Interviewer: The target is a DUF6894 family protein from Bradyrhizobium, possibly one domain of it: MEHAARLGILELMPKYFFHVHSAKPSHDEVGEDLPDDETAWRAATRLVGEVMRDINGKFRPGQDWSLEVTNEARKPIYFITIGSRKLA

The starting antibody Fv is: VH: EVQLVESGGGLVQPKGSLKLSCAASGFTINRHHMNWVRQAPGKGLEWVARISNDLSLGATYYADSVKDRFTISRDDSQSMLYLQMNNLKTEDTAMYYCVRANRRFAGGNFTDLFGYWGQGTLVTVSA VL: DIQMTQSTSSLSASLGDRVTISCRASQDVSKHLNWYQQKPDGTVKVLIYYASNLHSGVPSRFSGSGSGTDYSLTISNLEQEDIATYFCQQMFSRPVTFGGGTKLEIK

In silico complex, binder last:
């Protein structure tokens, strides 16, 4: 327990990867250091919000969009899908 | 509008200490990774330290050249970033920049960049 | 650590010229490569991120290209305000590192 404090808990943080799937395949090779899967979920939802704001209407109704979260072992742990359509 | 304003630079003797401040406005400081980057006279840019966003629990990282001598910290309520510099050496002489990292989605990937820089504050370490 | 090399430290060109500034990484940085402009007064701004994407508000005469270890910044139709030092930066792995800079002067 004492050695963990000396090493700094933050240097032991697992890495998570955030892949966007749209018209083009995406592969996150950089990742983020986050403490656990629950925090990775919160990070995913924050990133979706930021992408939607940055797109500013450039993705069109009917186009699917998804975000996949993988852990350090590259295993998928979360998936967010956003669909849309024009009704009139 | 995002603004970063550094202060606290000056002339200091070797083995001395100095604390730099950066006033941040136009954004919530703990929602972003914050950094210090320095430039020695006539030299290139060198990353010094990072304090991570709230999701990464404010994790701190340091360049090997400053580890155990410098401490990055943040006051979220005052929207301030700090760099405590101890045991200063002449090679620490540089312009010090407060820098906000940004994440962007481009080319189908998330990518990071240093999107916002302050004006810099000069630290001179001289006998 | 990934070393970033800008082999040209200083470059002179005329107004209206097209200039290209090179940057080489010591290993593959997978397009996680940014370009910054430092004006003579010390002001730093990002120009290009992820090798080729223009940051908001950057004139279209700036463009970036490259992949793997070799990247370049191109300035077409050079203007007086483009007098600056240009730095590349990899953001692929920690610690983030910068090239040594290329100072651009107008003849």
């Amino acid at each position: 327990m004492e050695h963990a404090a000396r090493l700094g808990i933050l240097e032991l943080m697992p890495k998570y990867f955030f892949h966007v799937h749209s018209a083009k395949p995406s592969h996150d090779e950089v990742g983020e250091d986050l403490p656990d899967d629950e925090t990775a979920w919160r990070a995913a939802t924050r990133l979706v919000g930021e992408v939607m704001r940055d797109i500013n209407g450039k993705f069109r109704p009917g186009q699917d969009w998804s975000l996949e979260v993988t852990n350090e072992a590259r295993k998928p742990i979360y998936f967010i899908t956003i669909g849309s359509r024009k009704l009139a | 509008e995002v603004q970063l304003v550094e202060s606290g630079g000056g002339l200091v003797q070797p083995k001395g200490s100095l604390k730099l401040s950066c006033a941040a406005s136009g954004f919530t400081i703990n929602r972003h990774h914050m950094n210090w980057v320095r430039q020695a006279p006539g030299k290139g840019l060198e990353w010094v330290a990072r304090i991570s966003n709230d999701l990464s629990l404010g994790a701190t990282y340091y360049a090997d050249s400053v580890k155990d001598r410098f401490t990055i910290s943040r006051d979220d309520s005052q929207s301030m970033l700090y760099l405590q510099m101890n045991n200063l050496k002449t090679e620490d002489t540089a312009m010090y920049y407060c820098v906000r990292a940004n994440r962007r989605f481009a080319g189908g990937n998330f990518t990071d960049l240093f999107g916002y820089w302050g004006q810099g504050t000069l630290v001179t370490v001289s006998a | 650590d990934i070393q970033m090399t800008q082999s040209t430290s200083s470059l002179s060109a005329s107004l209206g010229d097209r200039v290209t500034i090179s940057c080489r990484a010591s290993q593959d940085v997978s397009k996680h490569l940014n370009w910054y402009q430092q004006k003579p007064d010390g002001t730093v701004k990002v120009l290009i991120y992820y090798a080729s994407n223009l940051h908001s508000g950057v004139p279209s005469r700036f463009s970036g290209s490259g992949s793997g270890t070799d990247y370049s910044l191109t300035i077409s139709n050079l203007e007086q305000e483009d007098i600056a030092t240009y730095f590349c930066q990899q953001m692929f792995s920690r610690p983030v590192t910068f090239g040594g800079g290329t100072k651009l002067e107008i003849k």

Where do they meet?

Designer: At an acidic target loop containing Glu29, Glu32 and Asp33, a helix bearing Arg46, Leu47 and Val51, and nearby strand residues Phe18, Val20 and Leu67. H: and L: mark the antibody's heavy and light chains, each numbered sequentially; unprefixed residues are the target's. All structures and binding changes here are computed, and none is confirmed by measurement.

Interviewer: H:Asp54 forms a salt bridge with Arg46, and L:Phe92 rests against Glu29 and Val30. How would you classify H:Asp54Glu/L:Phe92Tyr?

Designer: Strongly affinity-enhancing in the prediction, so both mutations carry forward. H:Glu54 keeps the bridge, and L:Tyr92 hydrogen-bonds to Glu29. The added hydroxyl and longer acidic side chain may both suit their charged partners, but their effects can't be separated.

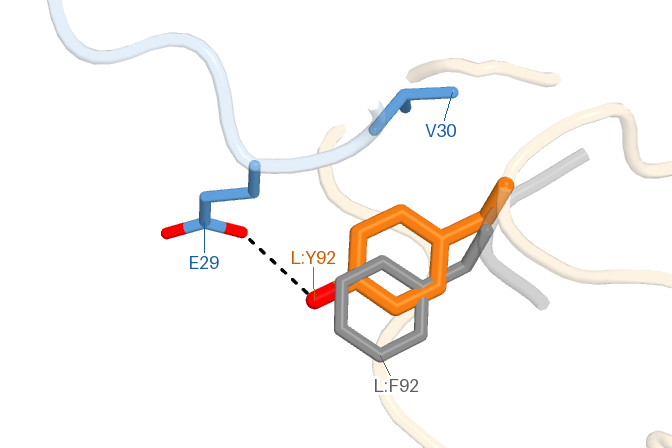
L:Phe92Tyr beside Glu29 and Val30, with the old side chain gray, the new one orange and target residues blue. These views use one predicted model apiece and draw its polar contacts as dashes; the discussion ignores those that don't recur across predictions.

Interviewer: Does H:Asn109Gln/H:Leu113Thr/L:Leu33Val/L:Tyr92Phe hurt binding? H:Asn109 grazes Ser26 to Asp28, L:Tyr92 bonds to Glu29, and neither leucine makes steady contact.

Designer: Yes, predicted binding suffers badly, and no reliable pose emerges. Removing the tyrosine hydroxyl may contribute.

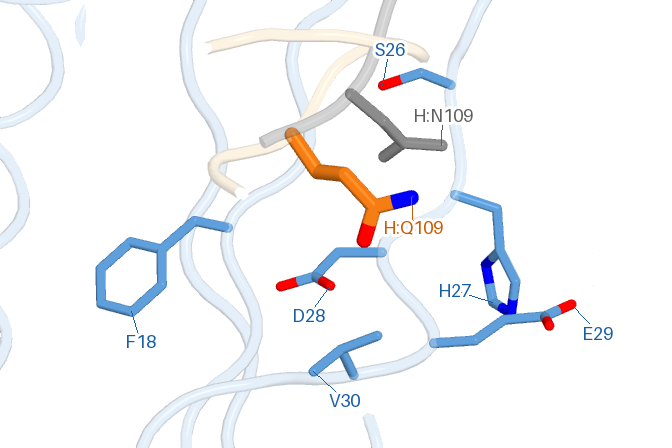
H:Asn109Gln near Phe18 and Ser26 to Val30, overlaid on the earlier pose.

Interviewer: Which way would H:Leu57Met/H:Arg104Asn/H:Phe105Tyr/L:Met91Tyr move binding? H:Leu57 touches Pro35, and H:Phe105 sits against Val20, Val51, Asp54, Ile55 and Phe59. H:Arg104 brushes Asp54, and L:Met91 brushes Val30.

Designer: Sharply downward, as modelled. The antibody docks differently, with H:Tyr105 against Glu32 and H:Met57 against Ile55 and Lys58. A hydroxyl may be unwelcome in the phenylalanine's largely hydrophobic site.

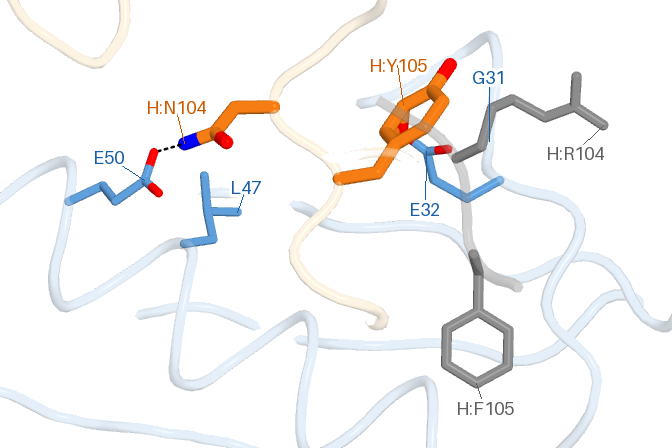
H:Phe105Tyr/H:Arg104Asn near Glu32, Leu47 and Glu50, with the old binder overlaid on the new pose.

Interviewer: Classify H:Ser56Arg/H:Arg103Tyr/H:Gly108Arg/L:Tyr92Phe. H:Ser56 bonds to Asp33's backbone, H:Arg103 pairs with Glu32, H:Gly108's backbone bonds to Ser26, and L:Tyr92 bonds to Glu29.

Designer: Predicted to be strongly affinity-reducing, with no dependable placement. The groups bonding to Glu32 and Glu29 are removed, and arginines may crowd spots held by small residues.

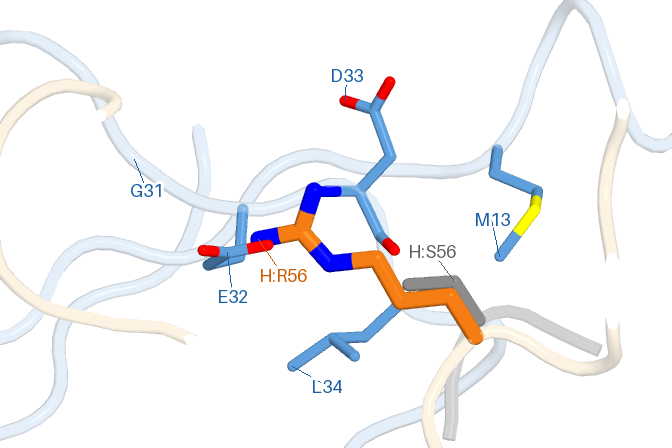
H:Ser56Arg near Met13 and Gly31 to Leu34, overlaid on the earlier pose.

Interviewer: H:Leu55 lies along Thr39, Arg42, Ala43 and Arg46, while H:Arg104 only skims Asp54. Does H:Leu55Glu/H:Arg104Tyr hurt?

Designer: Yes, it is expected to weaken binding. H:Glu55 touches Ala43 and bridges to Arg46, but H:Glu54 loses its own bridge, and H:Tyr104 finds no steady partner. The variant seems to trade one salt bridge for another while covering less of the helix.

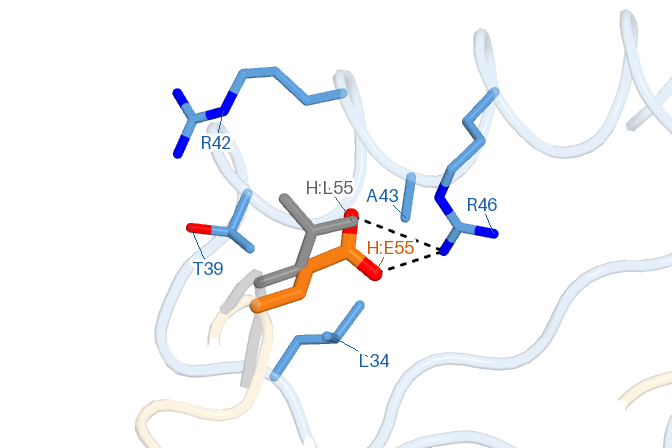
H:Leu55Glu beside Thr39, Arg42, Ala43 and Arg46.

Interviewer: H:Arg31 sits against the like-charged Arg46. In what direction would H:Arg31Asp/H:Leu55Tyr/H:Arg103Val/H:Arg104Ser move binding?

Designer: Far downward in the prediction, leaving the pose uncertain. Aspartate ought to suit Arg46, but losing H:Arg103's bridge to Glu32 or altering H:Leu55's helix packing could outweigh that.

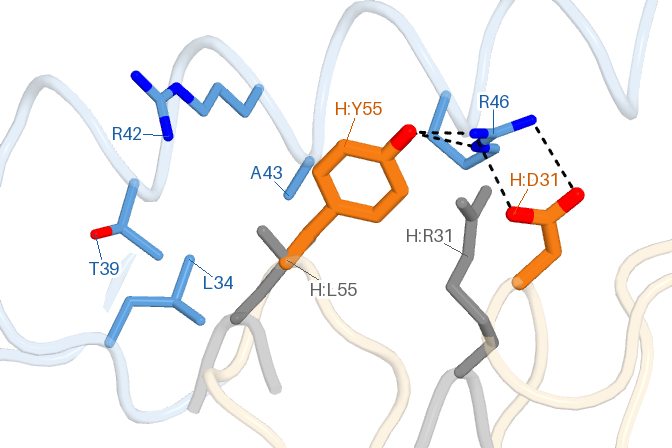
H:Leu55Tyr/H:Arg31Asp near Thr39, Arg42, Ala43 and Arg46.

Interviewer: How would you classify H:Leu55Trp/H:Arg103Phe/H:Arg104His/H:Gly108Leu, which changes the contacts with the helix, Glu32 and Ser26?

Designer: Strongly affinity-reducing by computation, without a trustworthy complex. Tryptophan and leucine may be too bulky there, and phenylalanine offers Glu32 no charge.

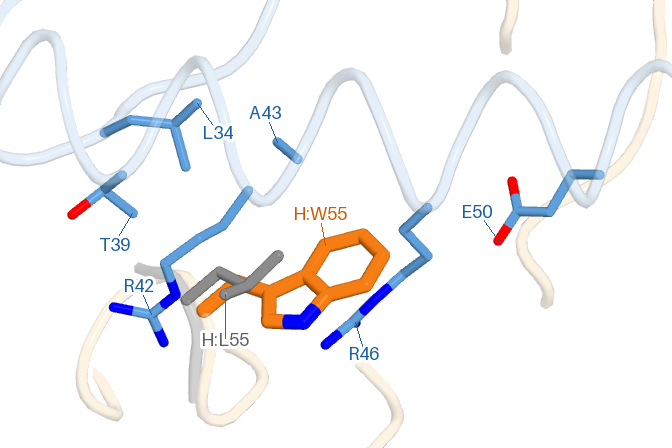
H:Leu55Trp near Thr39, Ala43, Arg46 and Glu50, overlaid on the earlier pose.

Interviewer: Does H:His33Tyr/H:Leu55Met/H:Arg103Tyr/H:Phe105Met hurt? H:His33 just reaches Glu32, H:Arg103 bridges to it, and the other two pack against the helix.

Designer: Yes, predicted binding falls steeply and the docking is unresolved. Flexible methionines may fit less snugly, though the missing positive charge could matter as much.

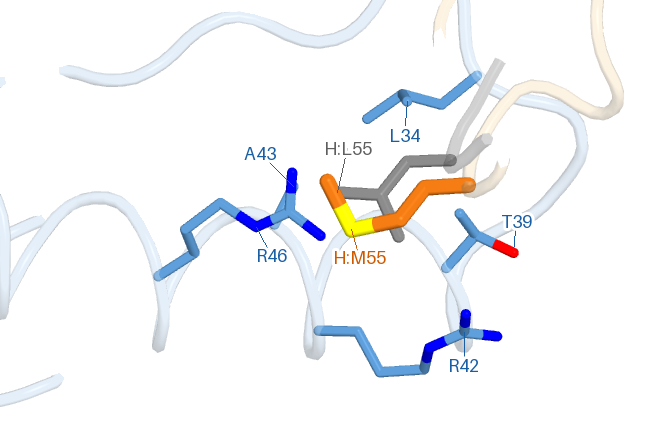
H:Leu55Met near Thr39, Arg42, Ala43 and Arg46, overlaid on the earlier pose.

Interviewer: L:Arg94 pairs with Asp33 and lies near Lys15. Where would H:Leu55Ser/H:Arg103Phe/L:Tyr92Gly/L:Arg94Gln take binding?

Designer: A long way down, as modelled, with no settled pose. It removes side chains serving Glu29, Glu32 and Asp33 and shrinks the one on the helix, probably too much to lose together.

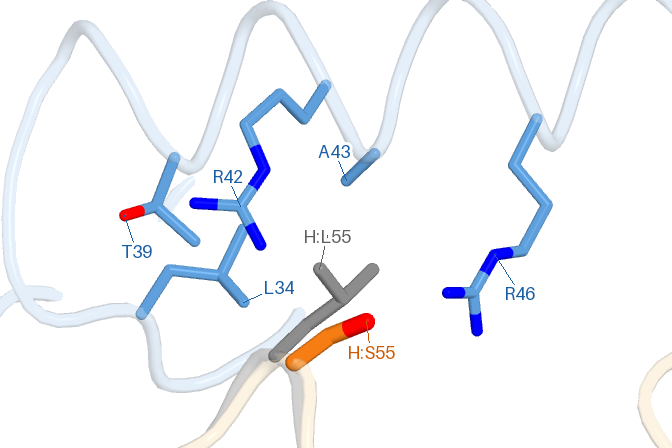
H:Leu55Ser near Thr39, Arg42, Ala43 and Arg46, overlaid on the earlier pose.

Interviewer: Classify H:Asn53Asp/H:Asp112Arg/H:Leu113Tyr/L:His55Glu. H:Asn53 grazes Arg46, H:Asp112 sits near the like-charged Glu32, and the others have no steady contact.

Designer: Predicted to be strongly affinity-enhancing. It becomes the best design so far, and all four mutations carry forward. H:Arg112 bridges to Glu32, while H:Arg103 gains a bridge to Glu50 and packing on Leu47. Turning repulsion into attraction is a plausible cause. The other new residues make no steady target contact, but could help indirectly.

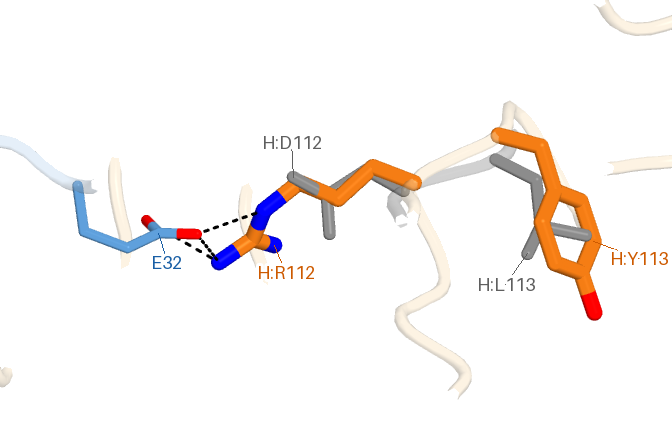
H:Asp112Arg/H:Leu113Tyr, shown with Glu32.

Interviewer: H:Gly58 skims Leu10. H:Phe105 nestles against Val20, Val51, Asp54 and Ile55, its backbone bonding to Asp54. Does H:Gly58Thr/H:Phe105Trp hurt?

Designer: Yes, greatly, according to the prediction. H:Trp105 keeps Val20 and Val51 but exchanges Asp54 and Ile55 for Ser26, and H:Thr58 has no steady partner. L:Ser30 and L:Tyr92 lose their bonds to Glu29, though L:His32 gains one. The larger ring may fit poorly and shift the interface.

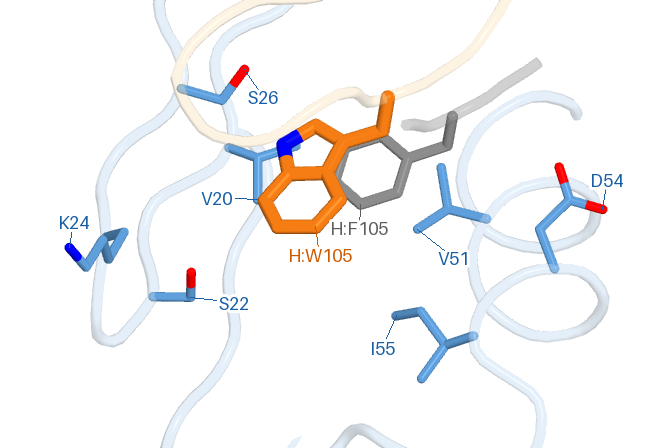
H:Phe105Trp among Val20, Ser26, Val51, Asp54 and Ile55.

Interviewer: Which way would H:Leu55Gly/H:Gly58Ala/H:Ala59Val/H:Arg104Thr move binding? H:Leu55 covers the helix, H:Gly58 and H:Ala59 lie by Leu10, and H:Arg104 is near Arg53.

Designer: Steeply downward in the model, with no credible pose. Lost leucine packing and altered loop flexibility may outweigh any relief of repulsion from Arg53.

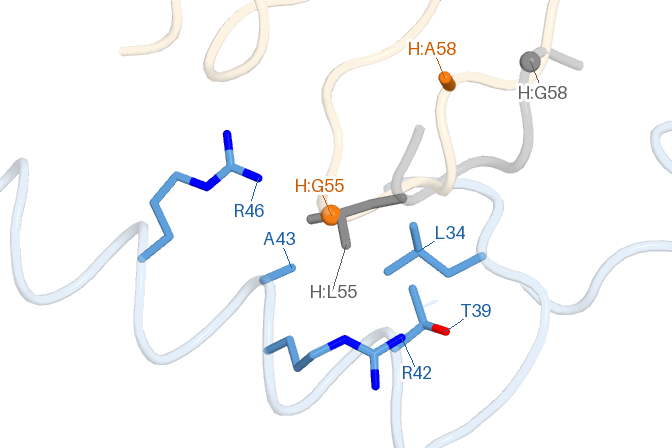
H:Leu55Gly/H:Gly58Ala near Thr39, Arg42, Ala43 and Arg46.

Interviewer: H:Glu54 pairs with Arg46, and H:Phe110 contacts Phe18, Val20, Leu47, Val51 and Leu67. Classify H:Glu54Thr/H:Phe110Leu.

Designer: Affinity-reducing, as predicted. H:Thr54 loses the bridge, and H:Leu110 reaches only Phe18 and Leu47, suggesting it underfills the hydrophobic patch. New hydrogen bonds from H:His33 and H:Asn109 apparently don't compensate.

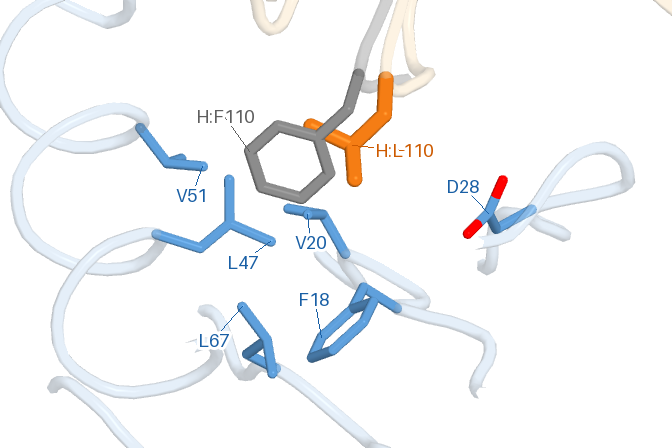
H:Phe110Leu among Phe18, Val20, Leu47, Val51 and Leu67.

Interviewer: Does H:Arg103Phe/H:Gly108Ser hurt? H:Arg103 bridges to Glu32 and Glu50 and touches Leu47, while H:Gly108's backbone bonds to Ser26.

Designer: Yes, the predicted loss is large. H:Ser108 keeps the backbone bond, and H:Phe103 lies against Glu32 and Leu47, but its salt bridges are gone. H:Phe105 also lets go of Asp54. This points toward the arginine's charge, although serine may share the blame.

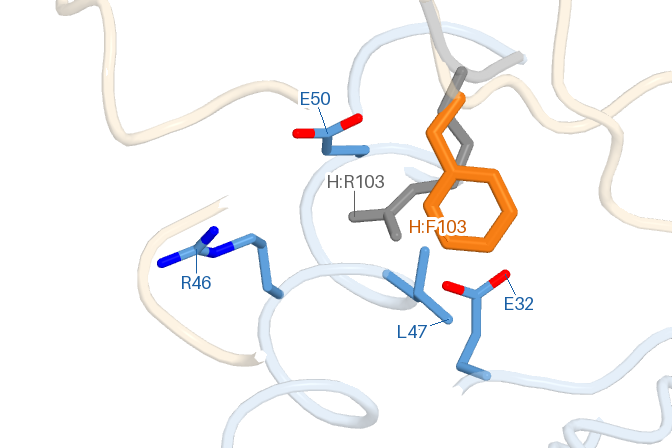
H:Arg103Phe among Glu32, Arg46, Leu47 and Glu50.

Interviewer: And the direction for H:Leu57Phe/H:Gly58Val/H:Arg104Asp/H:Phe105Lys? H:Leu57 touches Leu10 and Pro35, H:Gly58 skims Leu10, H:Arg104 neighbors Arg53, and H:Phe105 packs around Val51.

Designer: Predicted binding drops sharply, and the placement is unreliable. Aspartate could complement Arg53, but a charged lysine among Val20, Val51 and Ile55 is probably costly.

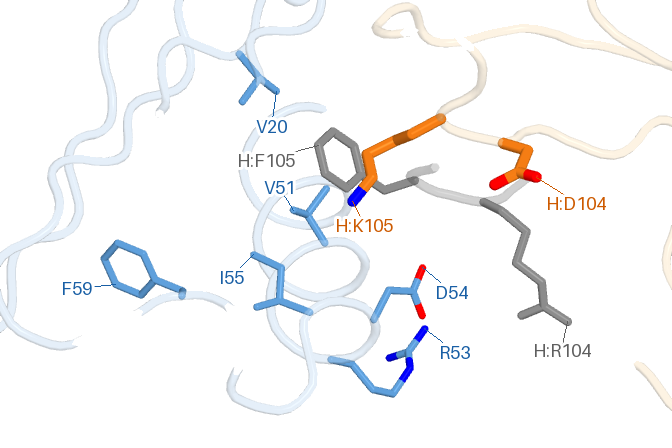
H:Phe105Lys/H:Arg104Asp near Val20, Val51, Arg53, Asp54 and Ile55.

Interviewer: Which design is best overall?

Designer: The one combining H:Asp54Glu/L:Phe92Tyr with H:Asn53Asp/H:Asp112Arg/H:Leu113Tyr/L:His55Glu. It is predicted to bind far better than the start, with a confidently modelled interface: VH: EVQLVESGGGLVQPKGSLKLSCAASGFTINRHHMNWVRQAPGKGLEWVARISDELSLGATYYADSVKDRFTISRDDSQSMLYLQMNNLKTEDTAMYYCVRANRRFAGGNFTRYFGYWGQGTLVTVSA VL: DIQMTQSTSSLSASLGDRVTISCRASQDVSKHLNWYQQKPDGTVKVLIYYASNLESGVPSRFSGSGSGTDYSLTISNLEQEDIATYFCQQMYSRPVTFGGGTKLEIK

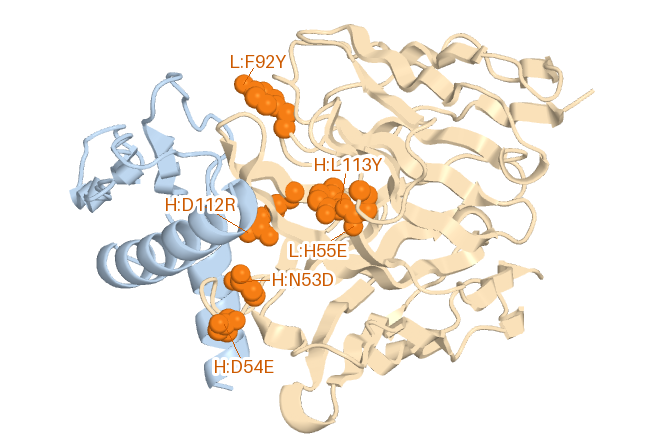
The final complex, with the target pale blue, the binder pale orange and side chains that differ from the start as orange spheres.

Interviewer: What does this target want from a binder?

Designer: The predictions favor phenylalanines at H:105 and H:110 for the hydrophobic surface around Val20 and Val51, with complementary polar groups nearby. That means arginine at H:103 for Glu32 and Glu50, at H:112 for Glu32 and at L:94 for Asp33, plus tyrosine at L:92 for Glu29. On the helix, they favor glutamate at H:54 for Arg46 and leucine at H:55 for packing.

They disfavor removing those salt bridges, placing an acid beside Glu32, resizing or adding polarity to the phenylalanines, and enlarging the glycines at H:58 and H:108. Every variant changes several residues, so each preference remains an inference.